# Designing a minibinder against the RuvB C-terminal domain-containing protein

The target is a bacterial Holliday junction DNA helicase RuvB C-terminal domain-containing protein.

Target sequence: NNEELALILQKAALKLNKNCEEKAALEIAKRSRSTPRIALRLLKRVRDFADVNDEENISLVRAYEALNSLGVNERGFDSMDLRYLELLTSAKGKAMGLASIAAALSEDENTVEDVIEPYLLANGYIERTAKGRIAS

Starting binder: MSDEEKAYELAFEFLDEVDEKGLGKEAEDTIDKIMYEMRQDGKSFEELKRDLEKAFEEFEEELAR

This is the structural model for those sequences.
């Protein structure tokens, strides 16, 4: 969960010679959607912003600056989530099958179904129907 | 530390090494998949660690060719 990830982000920040405030770490964790690859990438970018300002502490303000500069919105959508949703939006309400979505994203069907879709389904951004997936 | 906290820490270490060695996006995707499976299937940290170590070794062997 985000709280556990935030604790580990604070530990990782120490290895980068930064003291990450709890609120900053939690915000990074929220925007990473509990995805370690995204979380680490975001932390390193936030570290770079703090470095530019000669700061040893990563504050919530610096975290917002870095996260906004990366285009990671407050809901934590990454580029693959946006590409997925854009496909369904372009289908104008017609259902798309898993195989078609995977092909359009250049991803394995298992990756789409088991890695990308669970977050989108749980939060109501997409639905699975008998004819395929539709945007909610 | 909980198993989930240990898993995040190990994943960060492997992701750093992937970057350092240039193992590529496929290695990152595999790490993500293994982490997702832990959360969904309730795998222990020991199972996750074994899976991550095996996957990382395979990618290192691919790079060394």

All structures and outcomes here are computed, so each verdict comes from a prediction and none from an experiment.

## L15->H

My guess from the prediction is that L15->H strengthens binding. In the binder's first helix, leucine packs against the target's P36, R37 and L40, whereas histidine keeps only R37. Binder E28 also ends up near the similarly charged target D114. These contacts do not explain the gain, but H15 is carried forward.

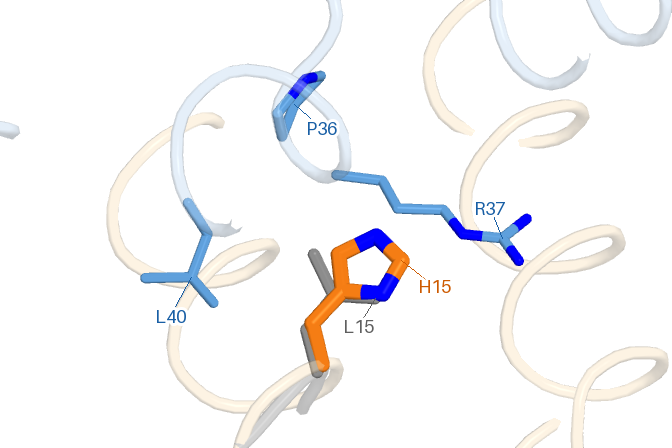
L15->H beside target P36, R37 and L40, with the old side chain gray, the new one orange and the target's residues blue. Dashes in these pictures mark polar contacts in a single prediction; a bond that most other predictions lack is treated as absent in the text.

## K25->Y

For the K25->Y mutant, the interface is predicted to bind worse than the running best. The lysine, in the second helix, lies near the target's positive R37 and R41, but packs on E113 and forms a salt bridge with D114. Tyrosine keeps only the packing, and binder M35 loses target P36. The missing charge pair may be the cost, and K25 stays.

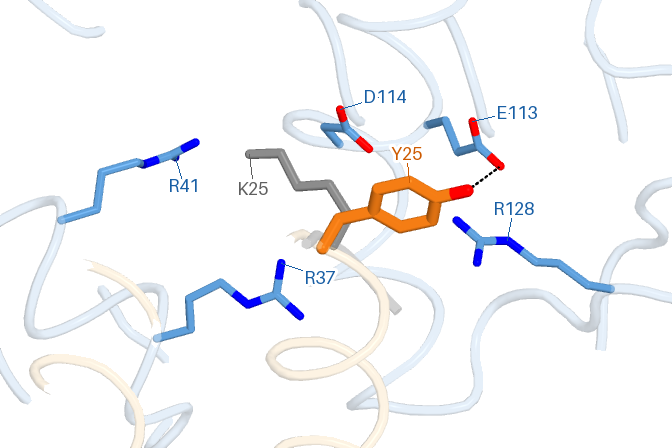
K25->Y with target R37, R41, E113 and D114.

## R39->Q

Due to R39->Q, the modelled interaction is undermined. Both side chains reach from the second helix to hydrogen-bond with the backbone of target S34, but only arginine also packs against that loop residue. Binder K25 loses its hold on target E113 and D114 too. Arginine's longer reach may seat the helix better, and it is kept.

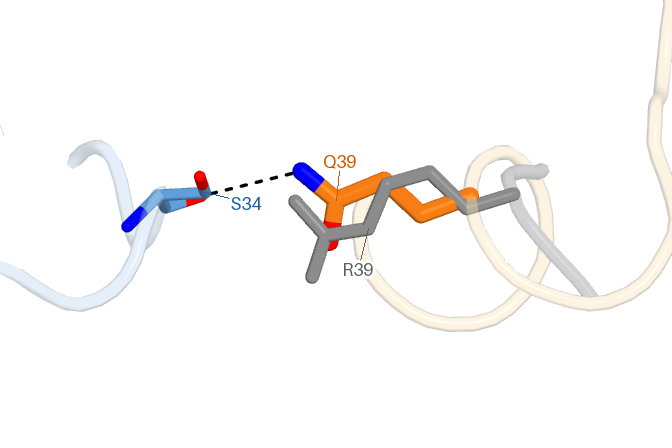
R39->Q beside target S34.

## Y8->F

The Y8->F mutant is predicted to bind more strongly than the running best. Tyrosine, in the first helix, packs on target E4, L5, I8 and P36. Phenylalanine gives up E4, keeps the others and adds S34, T35 and A39.

Burying a hydroxyl without a hydrogen-bond partner is costly, so removing it plausibly lets the ring settle into this largely nonpolar pocket. Nearby, binder S2 and E4 lose their hydrogen bonds, while binder E5 gains one to the backbone of target N1. F8 joins the running best.

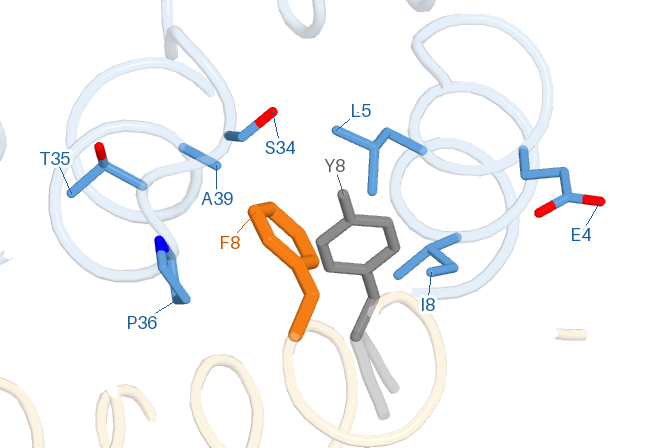
Y8->F among target E4, L5, I8, S34, T35, P36 and A39.

## E28->A

With E28->A, binding is expected to stay about level with the running best. The glutamate, in the second helix, packs on target R37 and forms a salt bridge with it, while alanine hardly reaches it. Binder D29 and D32 also pair with R37, which may make this bridge redundant. The substitution is not adopted here.

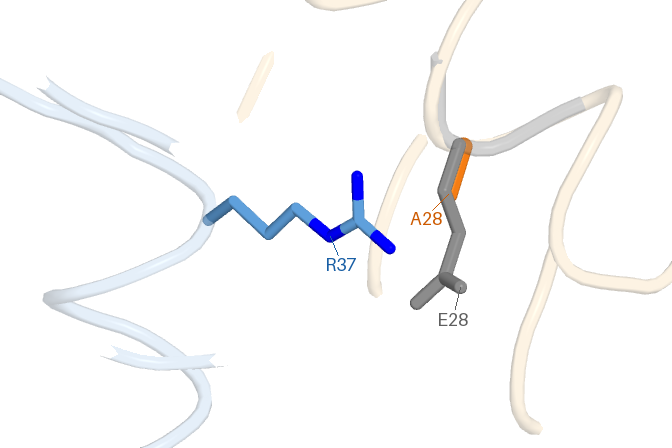
E28->A beside target R37.

## E4->F/D32->S

Here E4->F/D32->S sharply lowers predicted binding. Binder E4 has no lasting contact with the target, while D32 forms a salt bridge with target R37. The mutant cannot be placed reliably, so its contacts are unknown. Either the lost charge pair or the new aromatic group early in the first helix could be responsible, and both substitutions are dropped.

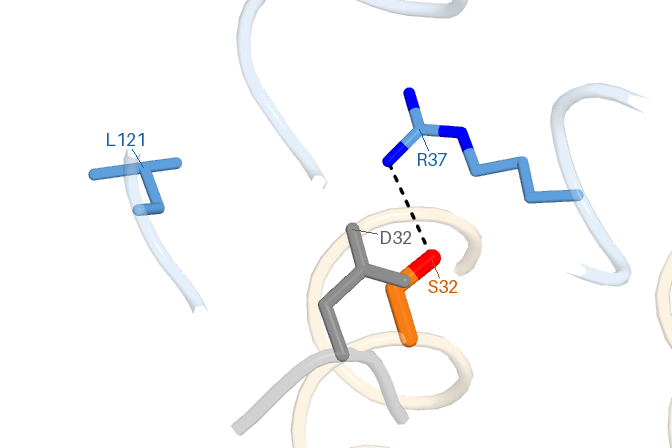
D32->S with target R37 and L121.

## F8->Y/E9->D/F12->T/Y36->F

My guess from the model is that F8->Y/E9->D/F12->T/Y36->F greatly weakens binding. In the running best, F8 fills its pocket, E9 touches target I8 and pairs with K11, and F12 covers target L9, A12, A39 and L40. Binder Y36 rests on target A122, N123 and G124.

No dependable complex emerges. Making the nonpolar face more polar at positions 8 and 12 is a plausible cause, though no substitution is isolated. None is kept.

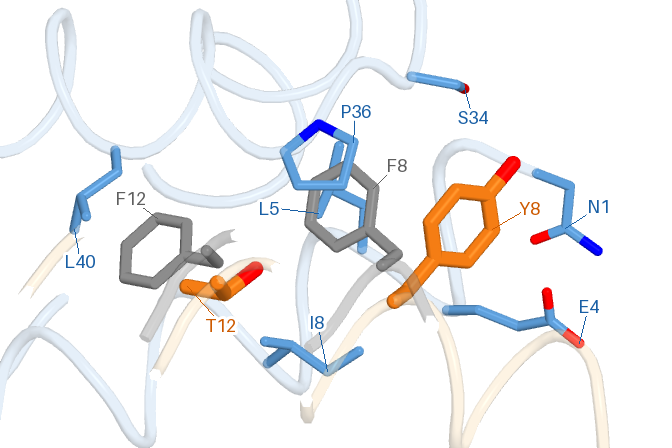
F8->Y and F12->T with target L5, I8, S34, P36 and L40.

## K25->E/D29->P

For K25->E/D29->P, the interface is computed to bind far worse, with no trustworthy placement. Binder K25 by now only grazes target E113, but D29 forms salt bridges with target R37 and R128. Proline removes that charge and tends to break helices, while E25 would bring a negative charge toward an acidic patch. Either could matter, and the pair is discarded.

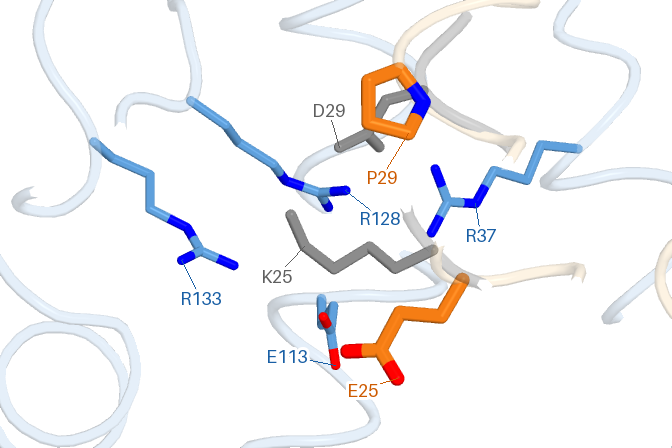
K25->E/D29->P laid onto the earlier design's pose, with target R37, E113, R128 and R133.

## F8->Y/E9->R/Y36->H/R39->K

Due to F8->Y/E9->R/Y36->H/R39->K, the predicted interaction is severely undermined, and the binder's position becomes uncertain. The substitutions restore the hydroxyl at position 8 and put a positive charge where E9 pairs with target K11. They also shrink the ring lying on target A122 to G124 and replace the arginine that bonds to target S34. Their effects cannot be separated, and the running best stands.

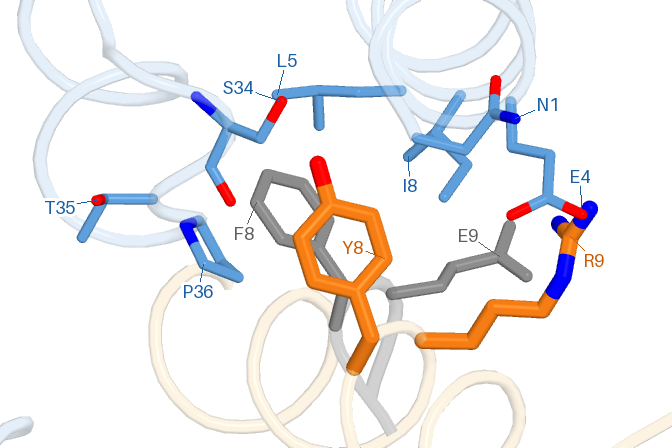
F8->Y and E9->R with target E4, L5, I8, S34, T35 and P36.

## D16->M/E28->A/D32->S/M38->F

In the model, the D16->M/E28->A/D32->S/M38->F mutant binds more strongly than the running best. Binder D16 packs on target L40 and pairs with K44, whereas methionine trades that salt bridge for packing on K15 while keeping L40. Binder A28 and S32 give up their bridges to target R37, and position 38 has no stable target contact before or after. Elsewhere, binder F12 gains target P36, while D29 loses target R128 and Y36 loses N123 and G124.

A flexible, nonpolar methionine may suit the edge of the hydrophobic patch, but the credit belongs to the set. Since D32->S is tolerated here, E4->F becomes the likelier cause of the earlier E4->F/D32->S loss. All four substitutions are carried forward.

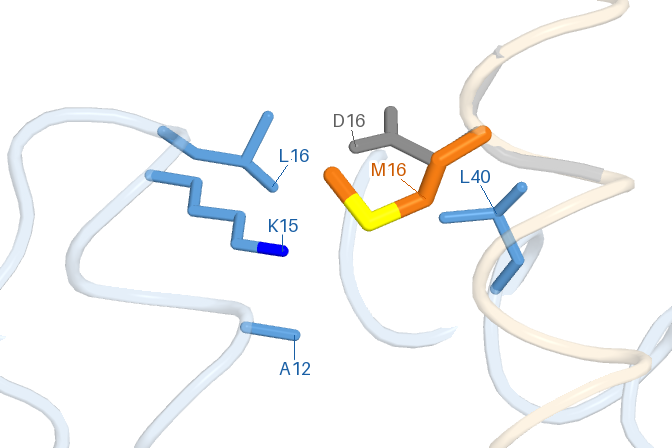
D16->M with target A12, K15, L16 and L40.

## F8->Y/M16->D

Once F8->Y/M16->D is introduced, binding is expected to fall far below the running best. Both positions revert to their starting residues, and no reliable pose remains. A hydroxyl returns to the ring in the pocket, and a charge replaces the methionine lying on target K15 and L40. Both may disfavor burial of the first helix, and neither is kept.

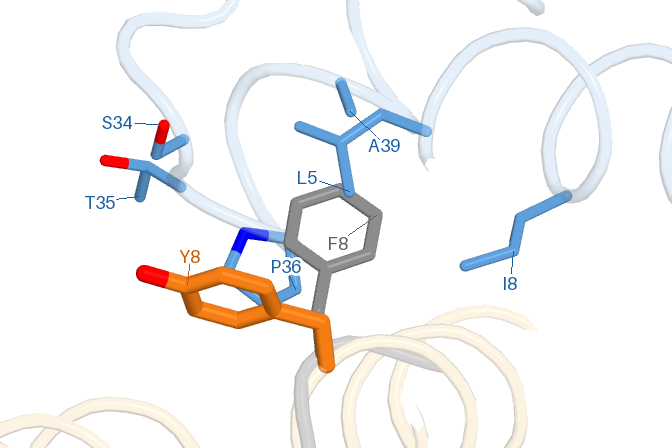
F8->Y laid onto the earlier design's pose, with target L5, I8, S34, T35, P36 and A39.

## E9->L/R39->N

Here E9->L/R39->N lowers computed binding. Leucine still packs on target I8 but cannot replace glutamate's salt bridge with K11. The short asparagine loses arginine's hydrogen bond to the target S34 backbone. Contacts along the first helix also shift, with binder E5 losing its bond to target N1. The lost polar links probably outweigh any new packing, so E9 and R39 remain.

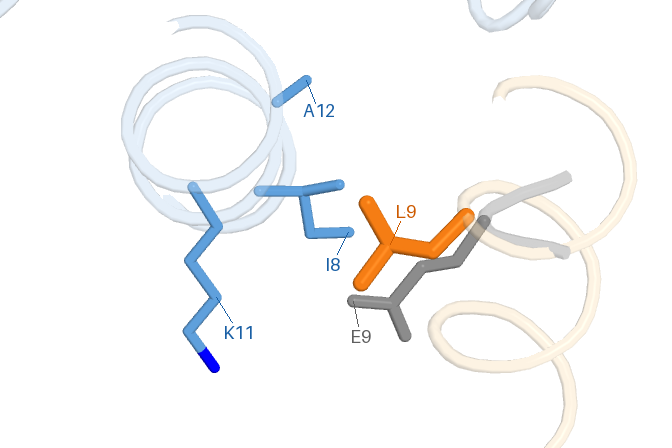
E9->L with target I8, K11 and A12.

## H15->W/D29->Q/Y36->R/R39->Y

My guess from the computation is that H15->W/D29->Q/Y36->R/R39->Y weakens binding drastically. Tryptophan adds bulk where H15 lies on target P36 and R37, and glutamine removes the binder's remaining salt bridge to R37. Tyrosine replaces the arginine bonded to target S34, while binder Y36 has only a glancing contact with target P118 to lose. Without a credible pose the cause stays open, and the set is dropped.

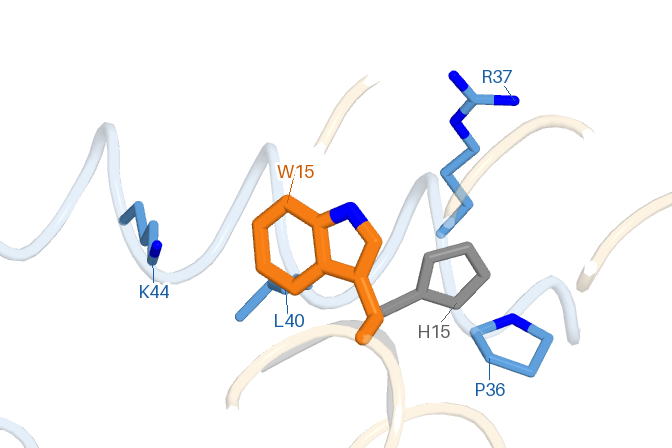
H15->W laid onto the earlier design's pose, with target P36, R37, L40 and K44.

## F12->L/L63->K

For the F12->L/L63->K mutant, the interface is predicted to bind better. Binder F12 packs on target L9, A12, P36, A39 and L40, whereas leucine keeps only P36 and L40. Binder E13 gains a salt bridge with target K15. Position 63, in the third helix, makes no lasting target contact either way.

The smaller leucine may let the first helix sit more comfortably, or lysine may favor the binder's own fold. The two are not separated, and both enter the running best.

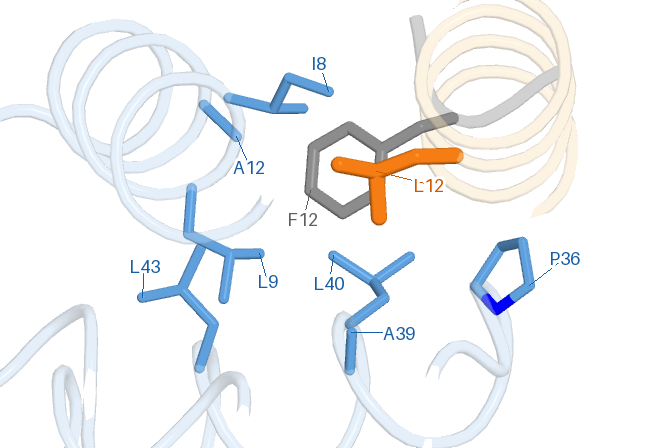
F12->L with target L9, A12, P36, A39 and L40.

## K33->R

With K33->R, the modelled interaction is essentially undisturbed. The lysine, in the second helix, just brushes target D114, and arginine makes no persistent contact. Swapping one positive residue for another at the rim seems to matter little, and K33 stays.

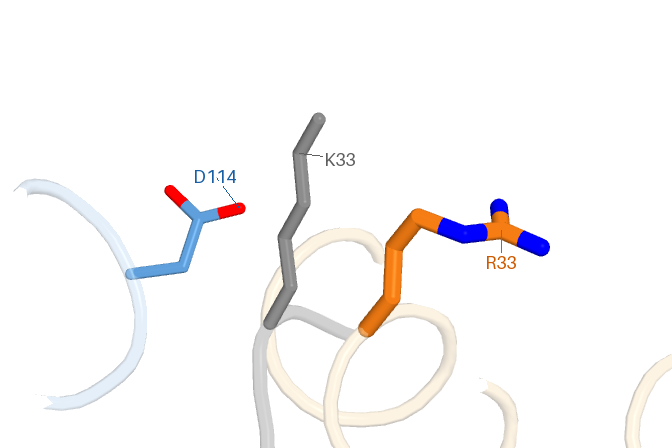
K33->R near target D114.

## F8->Y

The F8->Y mutant is predicted to bind less strongly than the running best. Tyrosine keeps target L5, I8, S34 and P36 but loses T35 and A39. This isolated reversal supports the inference that the hydroxyl keeps the ring from seating fully, and F8 is retained. The loss is milder than in the combined mutants containing F8->Y, suggesting that their other substitutions also contribute.

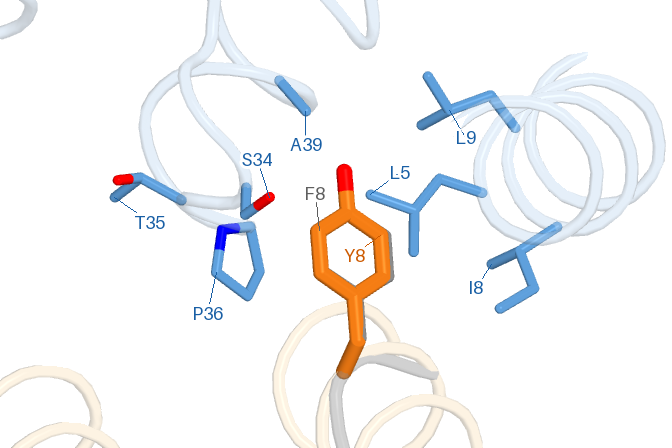
F8->Y among target L5, I8, S34, T35, P36 and A39.

## D29->Y

Once D29->Y is introduced, binding is expected to drop steeply, and the binder no longer docks convincingly. The aspartate is the only binder residue still forming a salt bridge with target R37, and a bulky, neutral ring cannot supply that charge. The proline and glutamine mutants, though combined with other substitutions, also fit a need for an acid here. D29 stays.

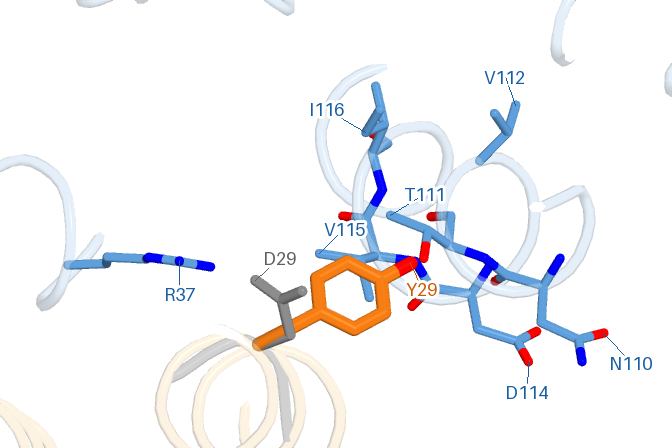
D29->Y laid onto the earlier design's pose, with target R37 and D114 among the nearby residues.

## E5->D/M16->I

Here E5->D/M16->I greatly lowers predicted binding, leaving no well-defined complex. Binder E5 hydrogen-bonds to the backbone of target N1 and packs on target E4 despite their like charges. Binder M16 now spans target A12, K15, L16 and L40. Both replacements have less reach and are less favorable in a helix, so either could loosen the fit. Neither is adopted.

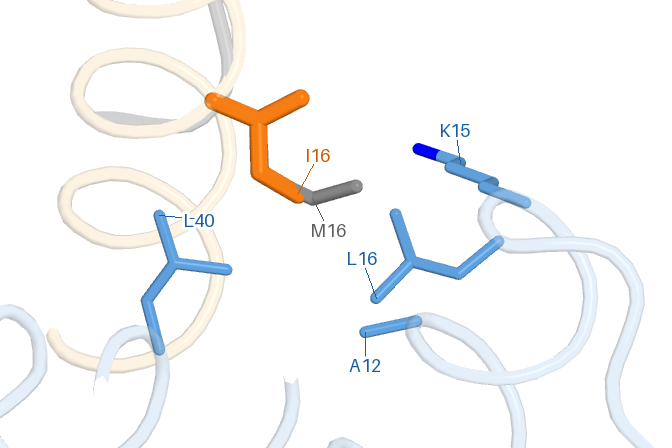
M16->I laid onto the earlier design's pose, with target A12, K15, L16 and L40.

## The final design

The overall best carries Y8->F/F12->L/L15->H/D16->M/E28->A/D32->S/M38->F/L63->K. It is predicted to bind far better than the starting binder, with a confidently modelled interface.

Final binder: MSDEEKAFELALEFHMEVDEKGLGKEAADTISKIMYEFRQDGKSFEELKRDLEKAFEEFEEEKAR

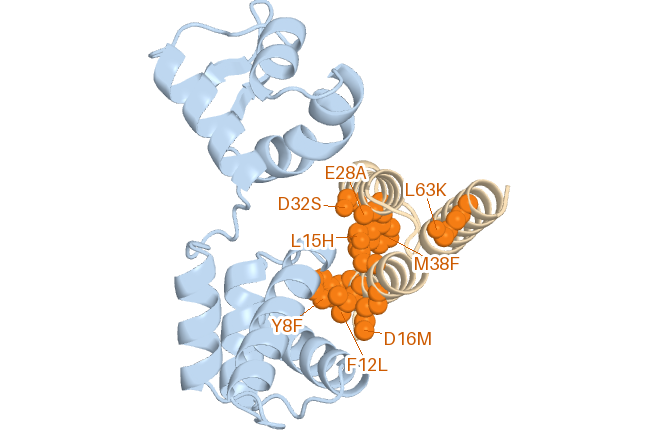
The whole final complex, with the target pale blue, the binder pale orange and the side chains that differ from the start shown as orange spheres.

## What this target wants from a binder

The predictions favor a first helix with a largely nonpolar face. The clearest preference is phenylalanine over tyrosine at binder position 8, in the pocket formed by target L5, I8, S34, T35, P36 and A39. Binder L12 and M16 extend that face across target L40, though each arrives with other substitutions. Histidine is preferred to leucine at position 15, beside target P36 and R37, for reasons that remain unclear.

On the second helix, the predictions favor aspartate at position 29, paired with target R37, and arginine at position 39, reaching the target S34 backbone. Around the rim, binder E9, E13 and D19 pair with target K11, K15 and K44 respectively, although their individual value is untested. Positions 28 and 33 appear more forgiving, and the acid at 32 can be spared in at least one combination.

The models argue against a hydroxyl on the ring at position 8, a bulky neutral residue at 29, a shorter side chain at 39 and tyrosine in place of K25. More contacts do not guarantee better predicted binding: here the design improves while shedding several salt bridges and some packing.